# Editing a nanobody against toxin ParE1/3/4

Target, toxin ParE1/3/4 from Burkholderiales: MAKKPILQRAKALEDIDESLGYYLQNASPRIAHAFIDALEKAYAHIGKHPLSGSLRYAYELNMPDLRTWPLKRFPHLIFYIETAEHIEIWRVLHQQRDIPSWMHSTT

Starting nanobody: QVQLVESGGGLVQVGGSLRLSCVVSGSTHNFWLIGWYRQAPGKRREMVADIFSNGYIYYAGSVKGRFTISRDNAKKTSYLQMNNVKPEDTGVYYCRLRSPVSYWGQGTQVTVSS

The predicted pose of the binder on its target:
């Protein structure tokens, strides 16, 4: 299947930089590399199969096309929207730290 | 299209110095990692040095204290300063950009002679 181009929004880039900083300061370069590897694999999957992401948060955020895809072996979710020409990565959030306070209600 | 071009390779005597450059061109807005790798004949490609977007730098044990990685964000260029080179430093040196997809340069040959 053809891969749709992926664009990263500024806030998603900030999210990723924050997570990399955390792992570099509190773990190891090996773990930071593994985080980047997980992102690369997740981006490849999303590009090939954009409809496979969960719509779990779409209703609560009033964003009907918003999908999430989890990072393998990391507690992060990638939030993305598919458009006609691109896939837009909106956020990369830690499930336990970021989602409850960021969303107000979680059903 | 993103392209990486290494330069600065060549012949260097044991104990000498050499500076490699990697120029990144094309459309890229951000990166998480620029790294240098090397491959000697008959061996696997190995990491030499990494520099992350937040400024963290890591070296392979075999080059720590002898090599220095740096970058100039305005010029989109990474440098690898190789000092006190040894015969085992001989190989093709590649730069790699991750954002998070990997881009590789074509490589530049470094040959250490006695």
């Amino acid at each position: 299947m053809a891969k749709k181009p992926i664009l990263q929004r500024a806030k998603a880039l900030e999210d990723i930089d924050e997570s990399l900083g955390y792992y570099l300061q509190n773990a190891s370069p090996r773990i930071a590399h593994a985080f980047i590897d997980a992102l690369e694999k997740a981006y490849a999957h999303i590009g090939k199969h954009p409809l496979s992401g969960s719509l779990r948060y779409a209703y609560e955020l009033n964003m009907p096309d918003l999908r999430t895809w989890p990072l393998k072996r990391f507690p992060h979710l990638i939030f993305y929207i598919e458009t006609a020409e691109h896939i837009e990565i909106w956020r990369v959030l830690h499930q336990q730290r970021d989602i409850p306070s960021w969303m107000h209600s979680t059903t | 299209q993103v392209q990486l071009v290494e330069s600065g390779g060549g012949l260097v005597q044991v104990g000498g110095s050499l500076r490699l450059s990697c120029v990144v061109s094309g459309s890229t807005h951000n990166f998480w990692l620029i790294g240098w790798y090397r491959q000697a004949p008959g061996k696997r490609r190995e990491m030499v040095a990494d520099i992350f977007s937040n400024g963290y730098i890591y070296y392979a044990g075999s080059v720590k204290g002898r090599f220095t990685i740096s970058r100039d964000n305005a010029k989109k260029t990474s440098y690898l300063q190789m000092n006190n080179v040894k015969p085992e430093d001989t190989g093709v040196y590649y730069c790699r950009l991750r954002s998070p997809v990997s881009y590789w340069g074509q490589g530049t040959q470094v040959t250490v002679s006695s």

The site is a helical surface running from the target's Leu13 to Tyr43, plus strand residues Ile6 and Gln8. Numbering is sequential along each chain, not an antibody scheme. Edited residues belong to the binder, and the residues they touch belong to the target. All structures and binding effects are computed estimates, untested by experiment.

## Asp50→Lys, Ser102→Glu

Q: Asp50 hydrogen-bonds to the target's His33, and Ser102's backbone to Glu40. How do these charge changes fare?

A: The mutant ranks worse than the start, which remains the running best. Both bonds survive, but Glu102 sits near Glu40, so repulsion may contribute.

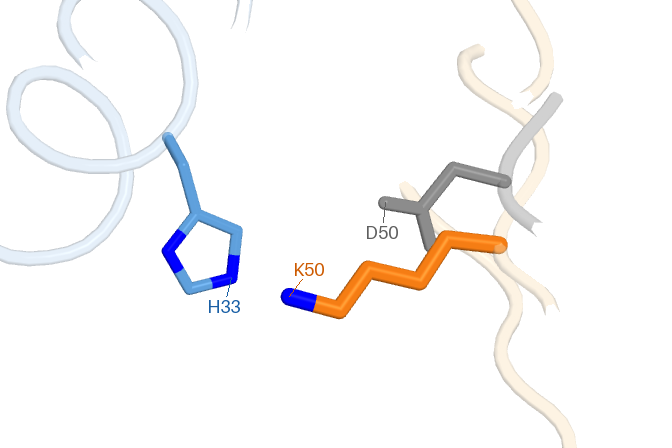
Asp50→Lys beside His33, with the old side chain gray, the new orange and target residues blue. Throughout, dashed lines are the polar contacts of just the one model drawn; the description keeps to bonds found in a majority of the models.

## Trp32→Leu

Q: In CDR1, Trp32 rests against the target's Leu13, Ile16 and Leu20. What does a smaller hydrophobe do?

A: Predicted binding improves, giving a new running best. Leu32 trades Leu13 for Ile36 and may fit between the helices more easily.

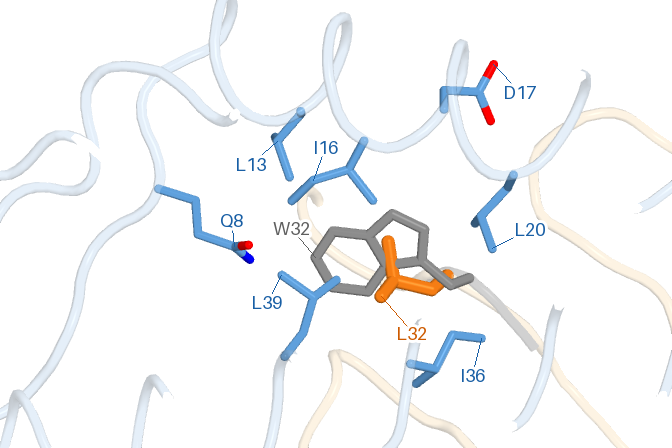
Trp32→Leu among target Leu13, Ile16, Leu20 and Ile36.

## Phe52→Glu, Arg98→Ile, Ser99→Phe

Q: Phe52 contacts the target's Leu24, Ala32 and Ile36. Arg98 touches Ile36 and salt-bridges to Asp37 and Glu40, while Ser99's backbone bonds to Gln8. What happens when all three change?

A: The mutant ranks far worse and cannot be placed reliably. Charge on a hydrophobic patch and lost salt bridges are plausible causes, but remain unseparated.

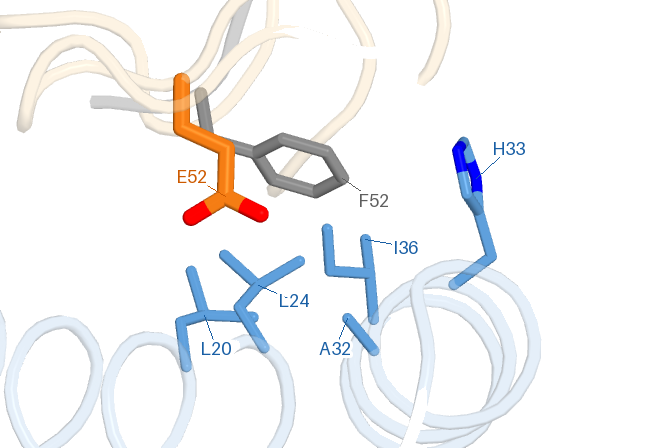
Phe52→Glu laid onto the earlier pose, near target Leu24, Ala32 and Ile36.

## Pro100→Leu

Q: In CDR3, Pro100 lies against the target's Leu39, Glu40 and Tyr43. How does leucine compare?

A: The calculation disfavors it. Leu100 keeps Tyr43 but otherwise turns to Ile6 and Gln8. Ser99's bond to Gln8 and Phe52's contact with Ile36 disappear, perhaps outweighing small gains elsewhere.

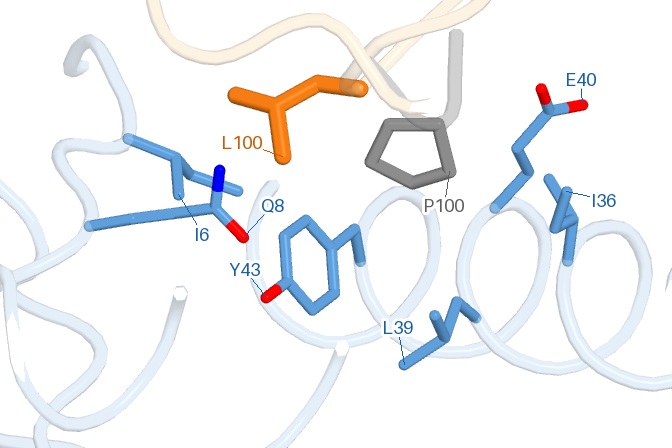
Pro100→Leu with target Ile6, Gln8, Leu39, Glu40 and Tyr43.

## Asn30→Arg, Phe31→Ile, Pro100→Ile

Q: Asn30 touches the target's Leu13, Phe31 has no lasting contact, and Pro100 meets Leu39, Glu40 and Tyr43. What does this combination do?

A: It ranks better and becomes the running best. Arg30 keeps Leu13 and adds a salt bridge to Asp17, Ile100 retains Tyr43, and binder His29 gains a bond to Ile6's backbone. The bridge may help, though no edit is isolated.

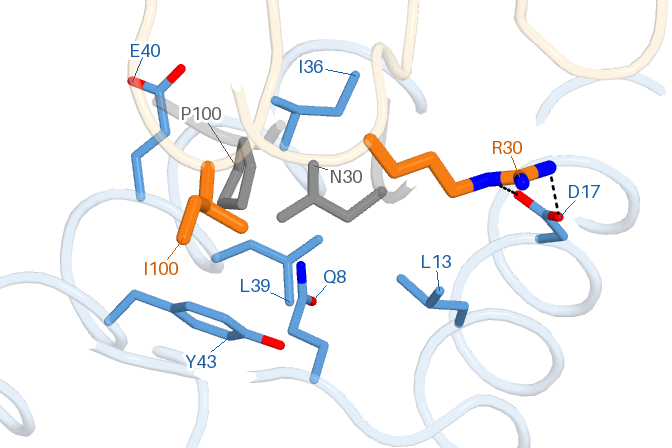
Pro100→Ile and Asn30→Arg with target Leu13, Asp17 and Tyr43.

## Tyr58→His, Ser102→Thr

Q: Tyr58 leans on the target's Pro29, and Ser102 hydrogen-bonds to Glu40. Do these modest edits matter?

A: Together they are predicted to be helpful, and both are kept. His58 retains Pro29, which binder Tyr56 now also reaches. Thr102 bonds to Glu40 through backbone and side chain, possibly steadying CDR3.

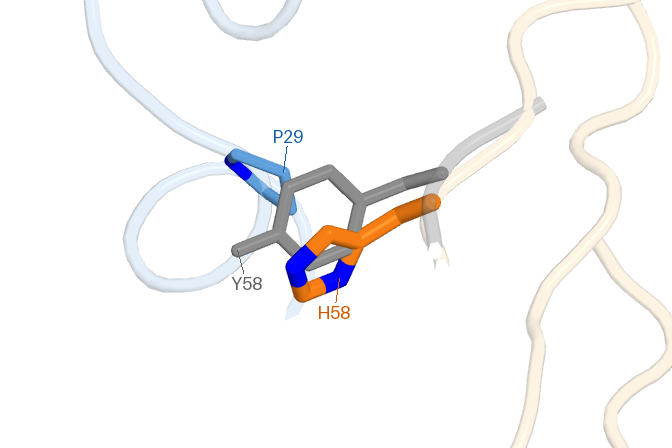
Tyr58→His beside target Pro29.

## His58→Asp, Val101→Ala

Q: His58 contacts the target's Pro29, while Val101 only grazes Glu40. What follows from shrinking both?

A: Predicted binding is essentially unchanged, and the running best stays. Both contacts persist, suggesting that neither needs the larger side chain.

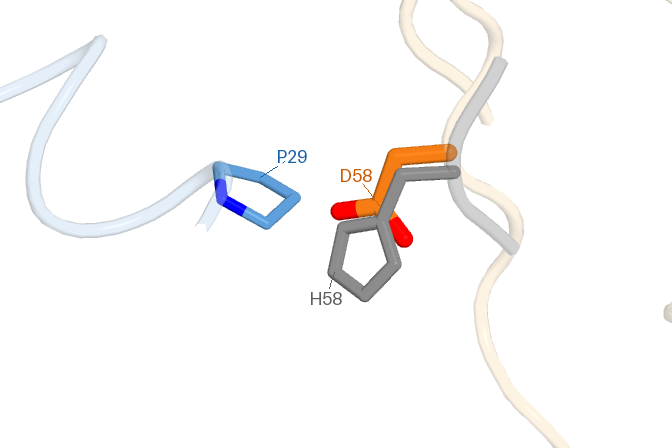
His58→Asp beside target Pro29.

## Leu33→Val, Arg98→Ser

Q: Leu33 touches the target's His33. Arg98 bonds to His33, contacts Ile36 and pairs with Asp37 and Glu40. How do shorter residues fare?

A: The pair is predicted to be harmless but is not kept. Ser98 loses the salt bridges, while Val33 adds Ile36 and binder Phe52 gains Pro29 and Ile36. Better packing may offset the loss, or the bridges may contribute little.

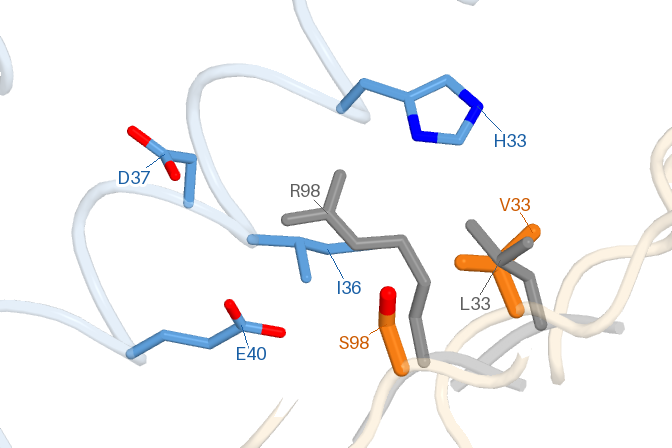
Arg98→Ser and Leu33→Val with target His33, Ile36, Asp37 and Glu40.

## Phe52→Met

Q: In CDR2, Phe52 covers the target's Leu20, Leu24 and Ala32. What does a flexible hydrophobe do here?

A: Predicted binding is greatly reduced. Met52 holds only Leu24, suggesting that this patch needs the ring's broad, rigid shape as well as its nonpolar character.

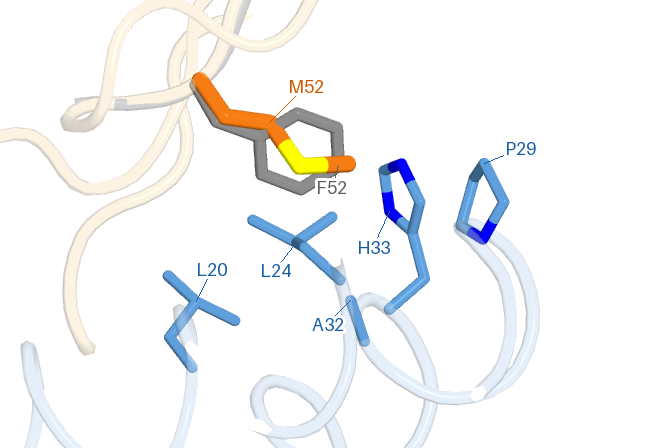
Phe52→Met with target Leu20, Leu24 and Ala32.

## Leu33→Ala, His58→Asp, Val101→Ala

Q: Leu33 meets the target's His33, His58 meets Pro29, and Val101 brushes Glu40. What if all three shrink?

A: The calculation favors this mutant, now the running best. The last two edits were neutral as a pair, which points to Ala33. It hardly touches the target but may let its neighbors settle: binder Leu32 gains Leu20, Phe52 gains Pro29, and Ser53 bonds to Asp17.

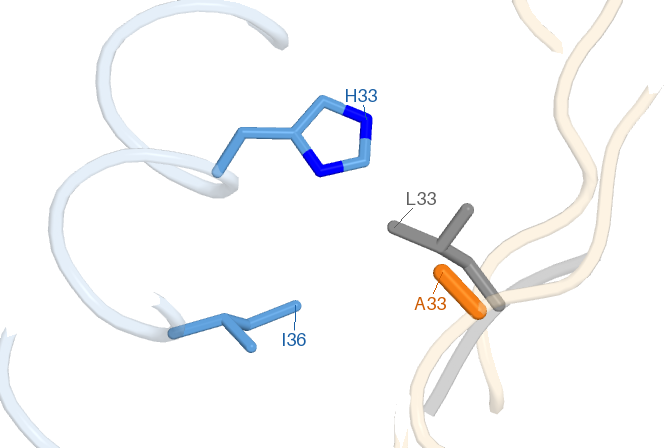
Leu33→Ala near target His33 and Ile36.

## Phe52→His, Ala101→Tyr, Thr102→Asn

Q: Phe52 now contacts the target's Leu24, Pro29, Ala32 and His33. Ala101 skims Glu40, and Thr102 bonds to it. How does this set rank?

A: It ranks far worse, with no dependable binding arrangement. A smaller, polar ring may suit Phe52's patch poorly, although the CDR3 edits could share responsibility.

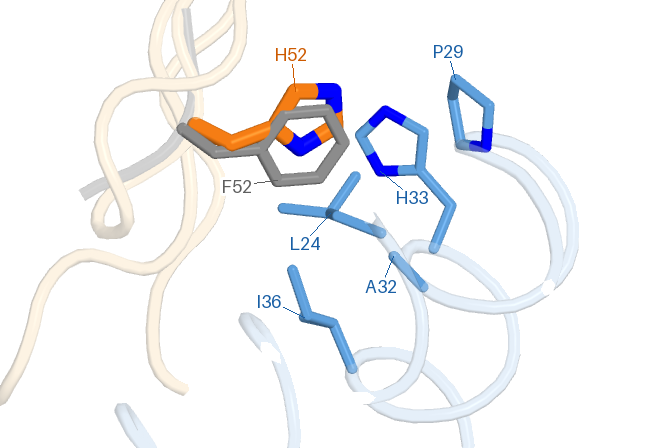
Phe52→His laid onto the earlier pose, near target Leu24, Pro29, Ala32 and His33.

## Asp50→Thr, Tyr56→Val

Q: Asp50 bonds to the target's His33, and Tyr56 lies over Leu24 and Pro29. What do small, branched residues do?

A: The mutant ranks about level, leaving the running best in place. Thr50 touches His33 without bonding, Val56 keeps only Leu24, and binder Ser53 releases Asp17. The lost contacts appear dispensable here.

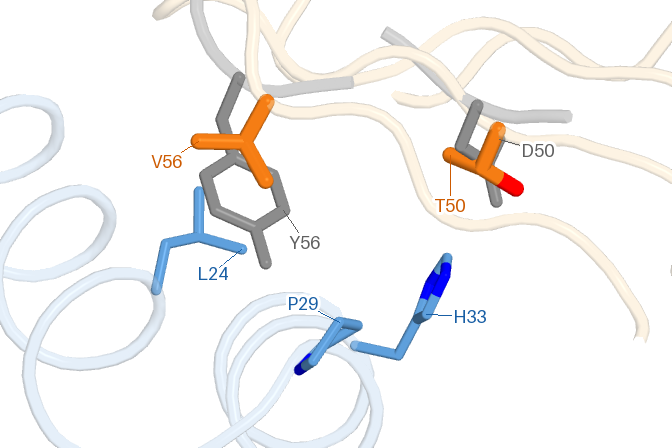
Tyr56→Val and Asp50→Thr with target Leu24, Pro29 and His33.

## Leu32→Gln, Ala101→Gly

Q: Leu32 nestles among the target's Ile16, Leu20 and Ile36, while Ala101 scarcely reaches Glu40. What is the effect of these edits?

A: They are predicted to be harmful. Gln32 keeps only Ile36, and the backbone bond to Glu40 shifts from Thr102 to Gly101. An amide probably suits the hydrophobic cluster poorly, though glycine may also loosen CDR3.

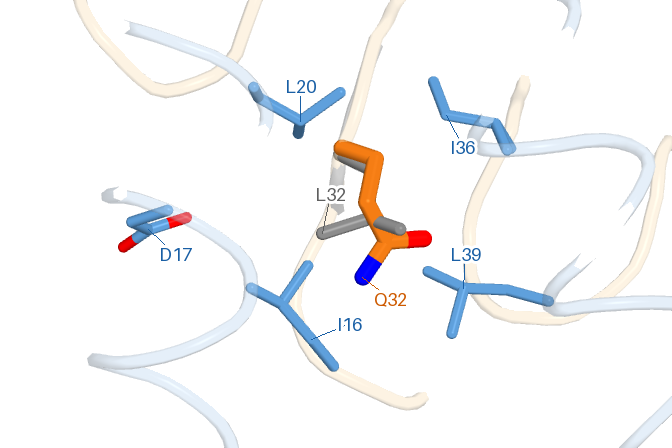
Leu32→Gln among target Ile16, Leu20 and Ile36.

## Asp50→Gln, Tyr56→Asp, Arg96→Gln

Q: Asp50 and Arg96 both bond to the target's His33, and Tyr56 contacts Leu24 and Pro29. Where does this mutant land?

A: Predicted binding falls sharply. The binder adopts a different pose, with none of the new residues in steady contact. Disturbing both His33 partners while placing charge beside Leu24 may be too much at once.

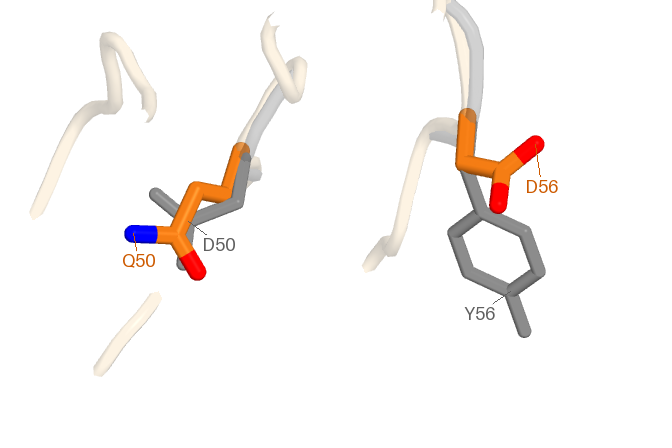
Tyr56→Asp and Asp50→Gln, with the old binder laid onto the new pose and no target residue close enough to draw.

## His29→Phe, Arg30→Phe, Thr102→Ser

Q: His29 bonds to the backbone of the target's Ile6, Arg30 touches Leu13 and pairs with Asp17, and Thr102 bonds to Glu40. How do the replacements compare?

A: The calculation disfavors them. Phe29 loses contact, Phe30 meets Gln8 and Leu13 but cannot form a salt bridge, and Ser102 lacks the backbone bond. The added nonpolar surface apparently fails to repay these polar losses.

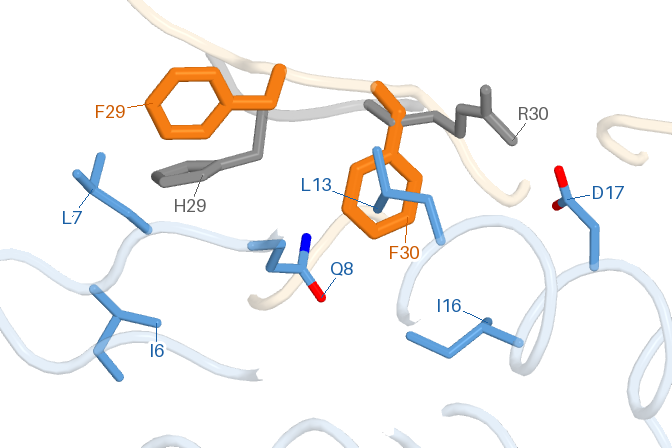
Arg30→Phe and His29→Phe with target Ile6, Gln8, Leu13 and Asp17.

## His29→Lys, Asp58→Phe

Q: His29 bonds to the target's Ile6 backbone, and Asp58 touches Pro29. What do larger residues bring?

A: This mutant ranks worse. Lys29 keeps the bond, Phe58 adds Leu24, and binder Tyr56 shifts from Pro29 to Gln25. The contacts do not clearly explain the decline.

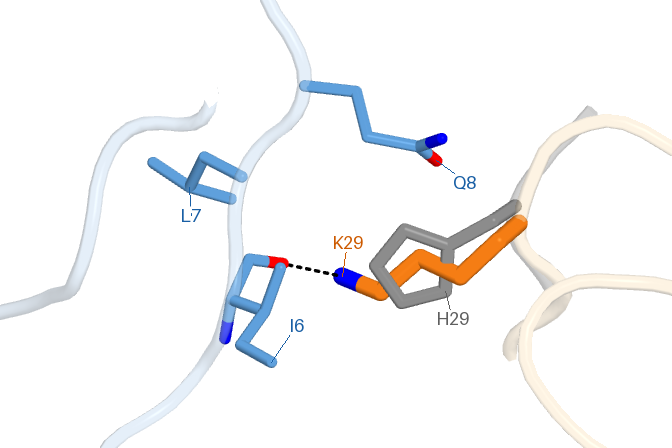
His29→Lys near target Ile6, Leu7 and Gln8.

## The resulting design

The overall best carries Asn30→Arg, Phe31→Ile, Trp32→Leu, Leu33→Ala, Tyr58→Asp, Pro100→Ile, Val101→Ala and Ser102→Thr. It ranks far better than the start, with a confidently modeled interface.

Its sequence: QVQLVESGGGLVQVGGSLRLSCVVSGSTHRILAIGWYRQAPGKRREMVADIFSNGYIDYAGSVKGRFTISRDNAKKTSYLQMNNVKPEDTGVYYCRLRSIATYWGQGTQVTVSS

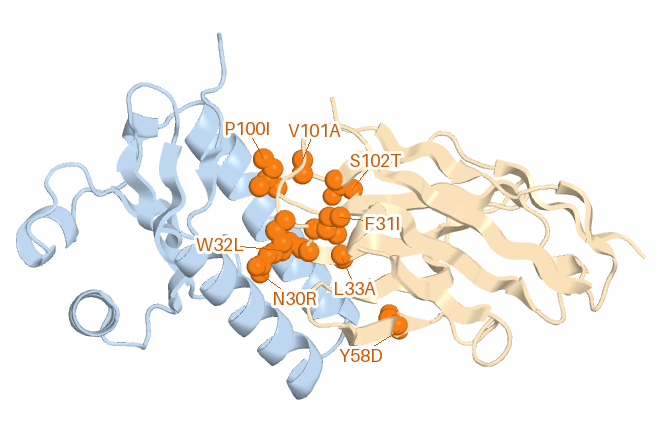
The whole final complex, target pale blue and binder pale orange, with side chains that differ from the start as orange spheres.

## What this target wants

The predictions favor a well-fitted hydrophobic center. The clearest requirements are binder Phe52 over the target's Leu24, Pro29 and Ala32, and a compact aliphatic residue, Leu32, against Ile16, Leu20 and Ile36. A small residue at binder position 33 appears to help both settle.

Around this center, the favored design places Arg30 at the target's Asp17, His29 at the Ile6 backbone, Thr102 at Glu40 and Ile100 at Tyr43, although these were tested only in combinations. Binder Asp50, Arg96 and Arg98 bond to the target's His33. Positions 50, 56, 58, 98 and 101 each accept a smaller side chain in some combination.

The predictions argue against replacing Phe52, even with methionine, and against leucine at binder position 100. More tentatively, they disfavor a polar residue at 32, an acid at 102 beside the target's Glu40, aromatic replacements at 29 and 30, and changing 50, 56 and 96 together.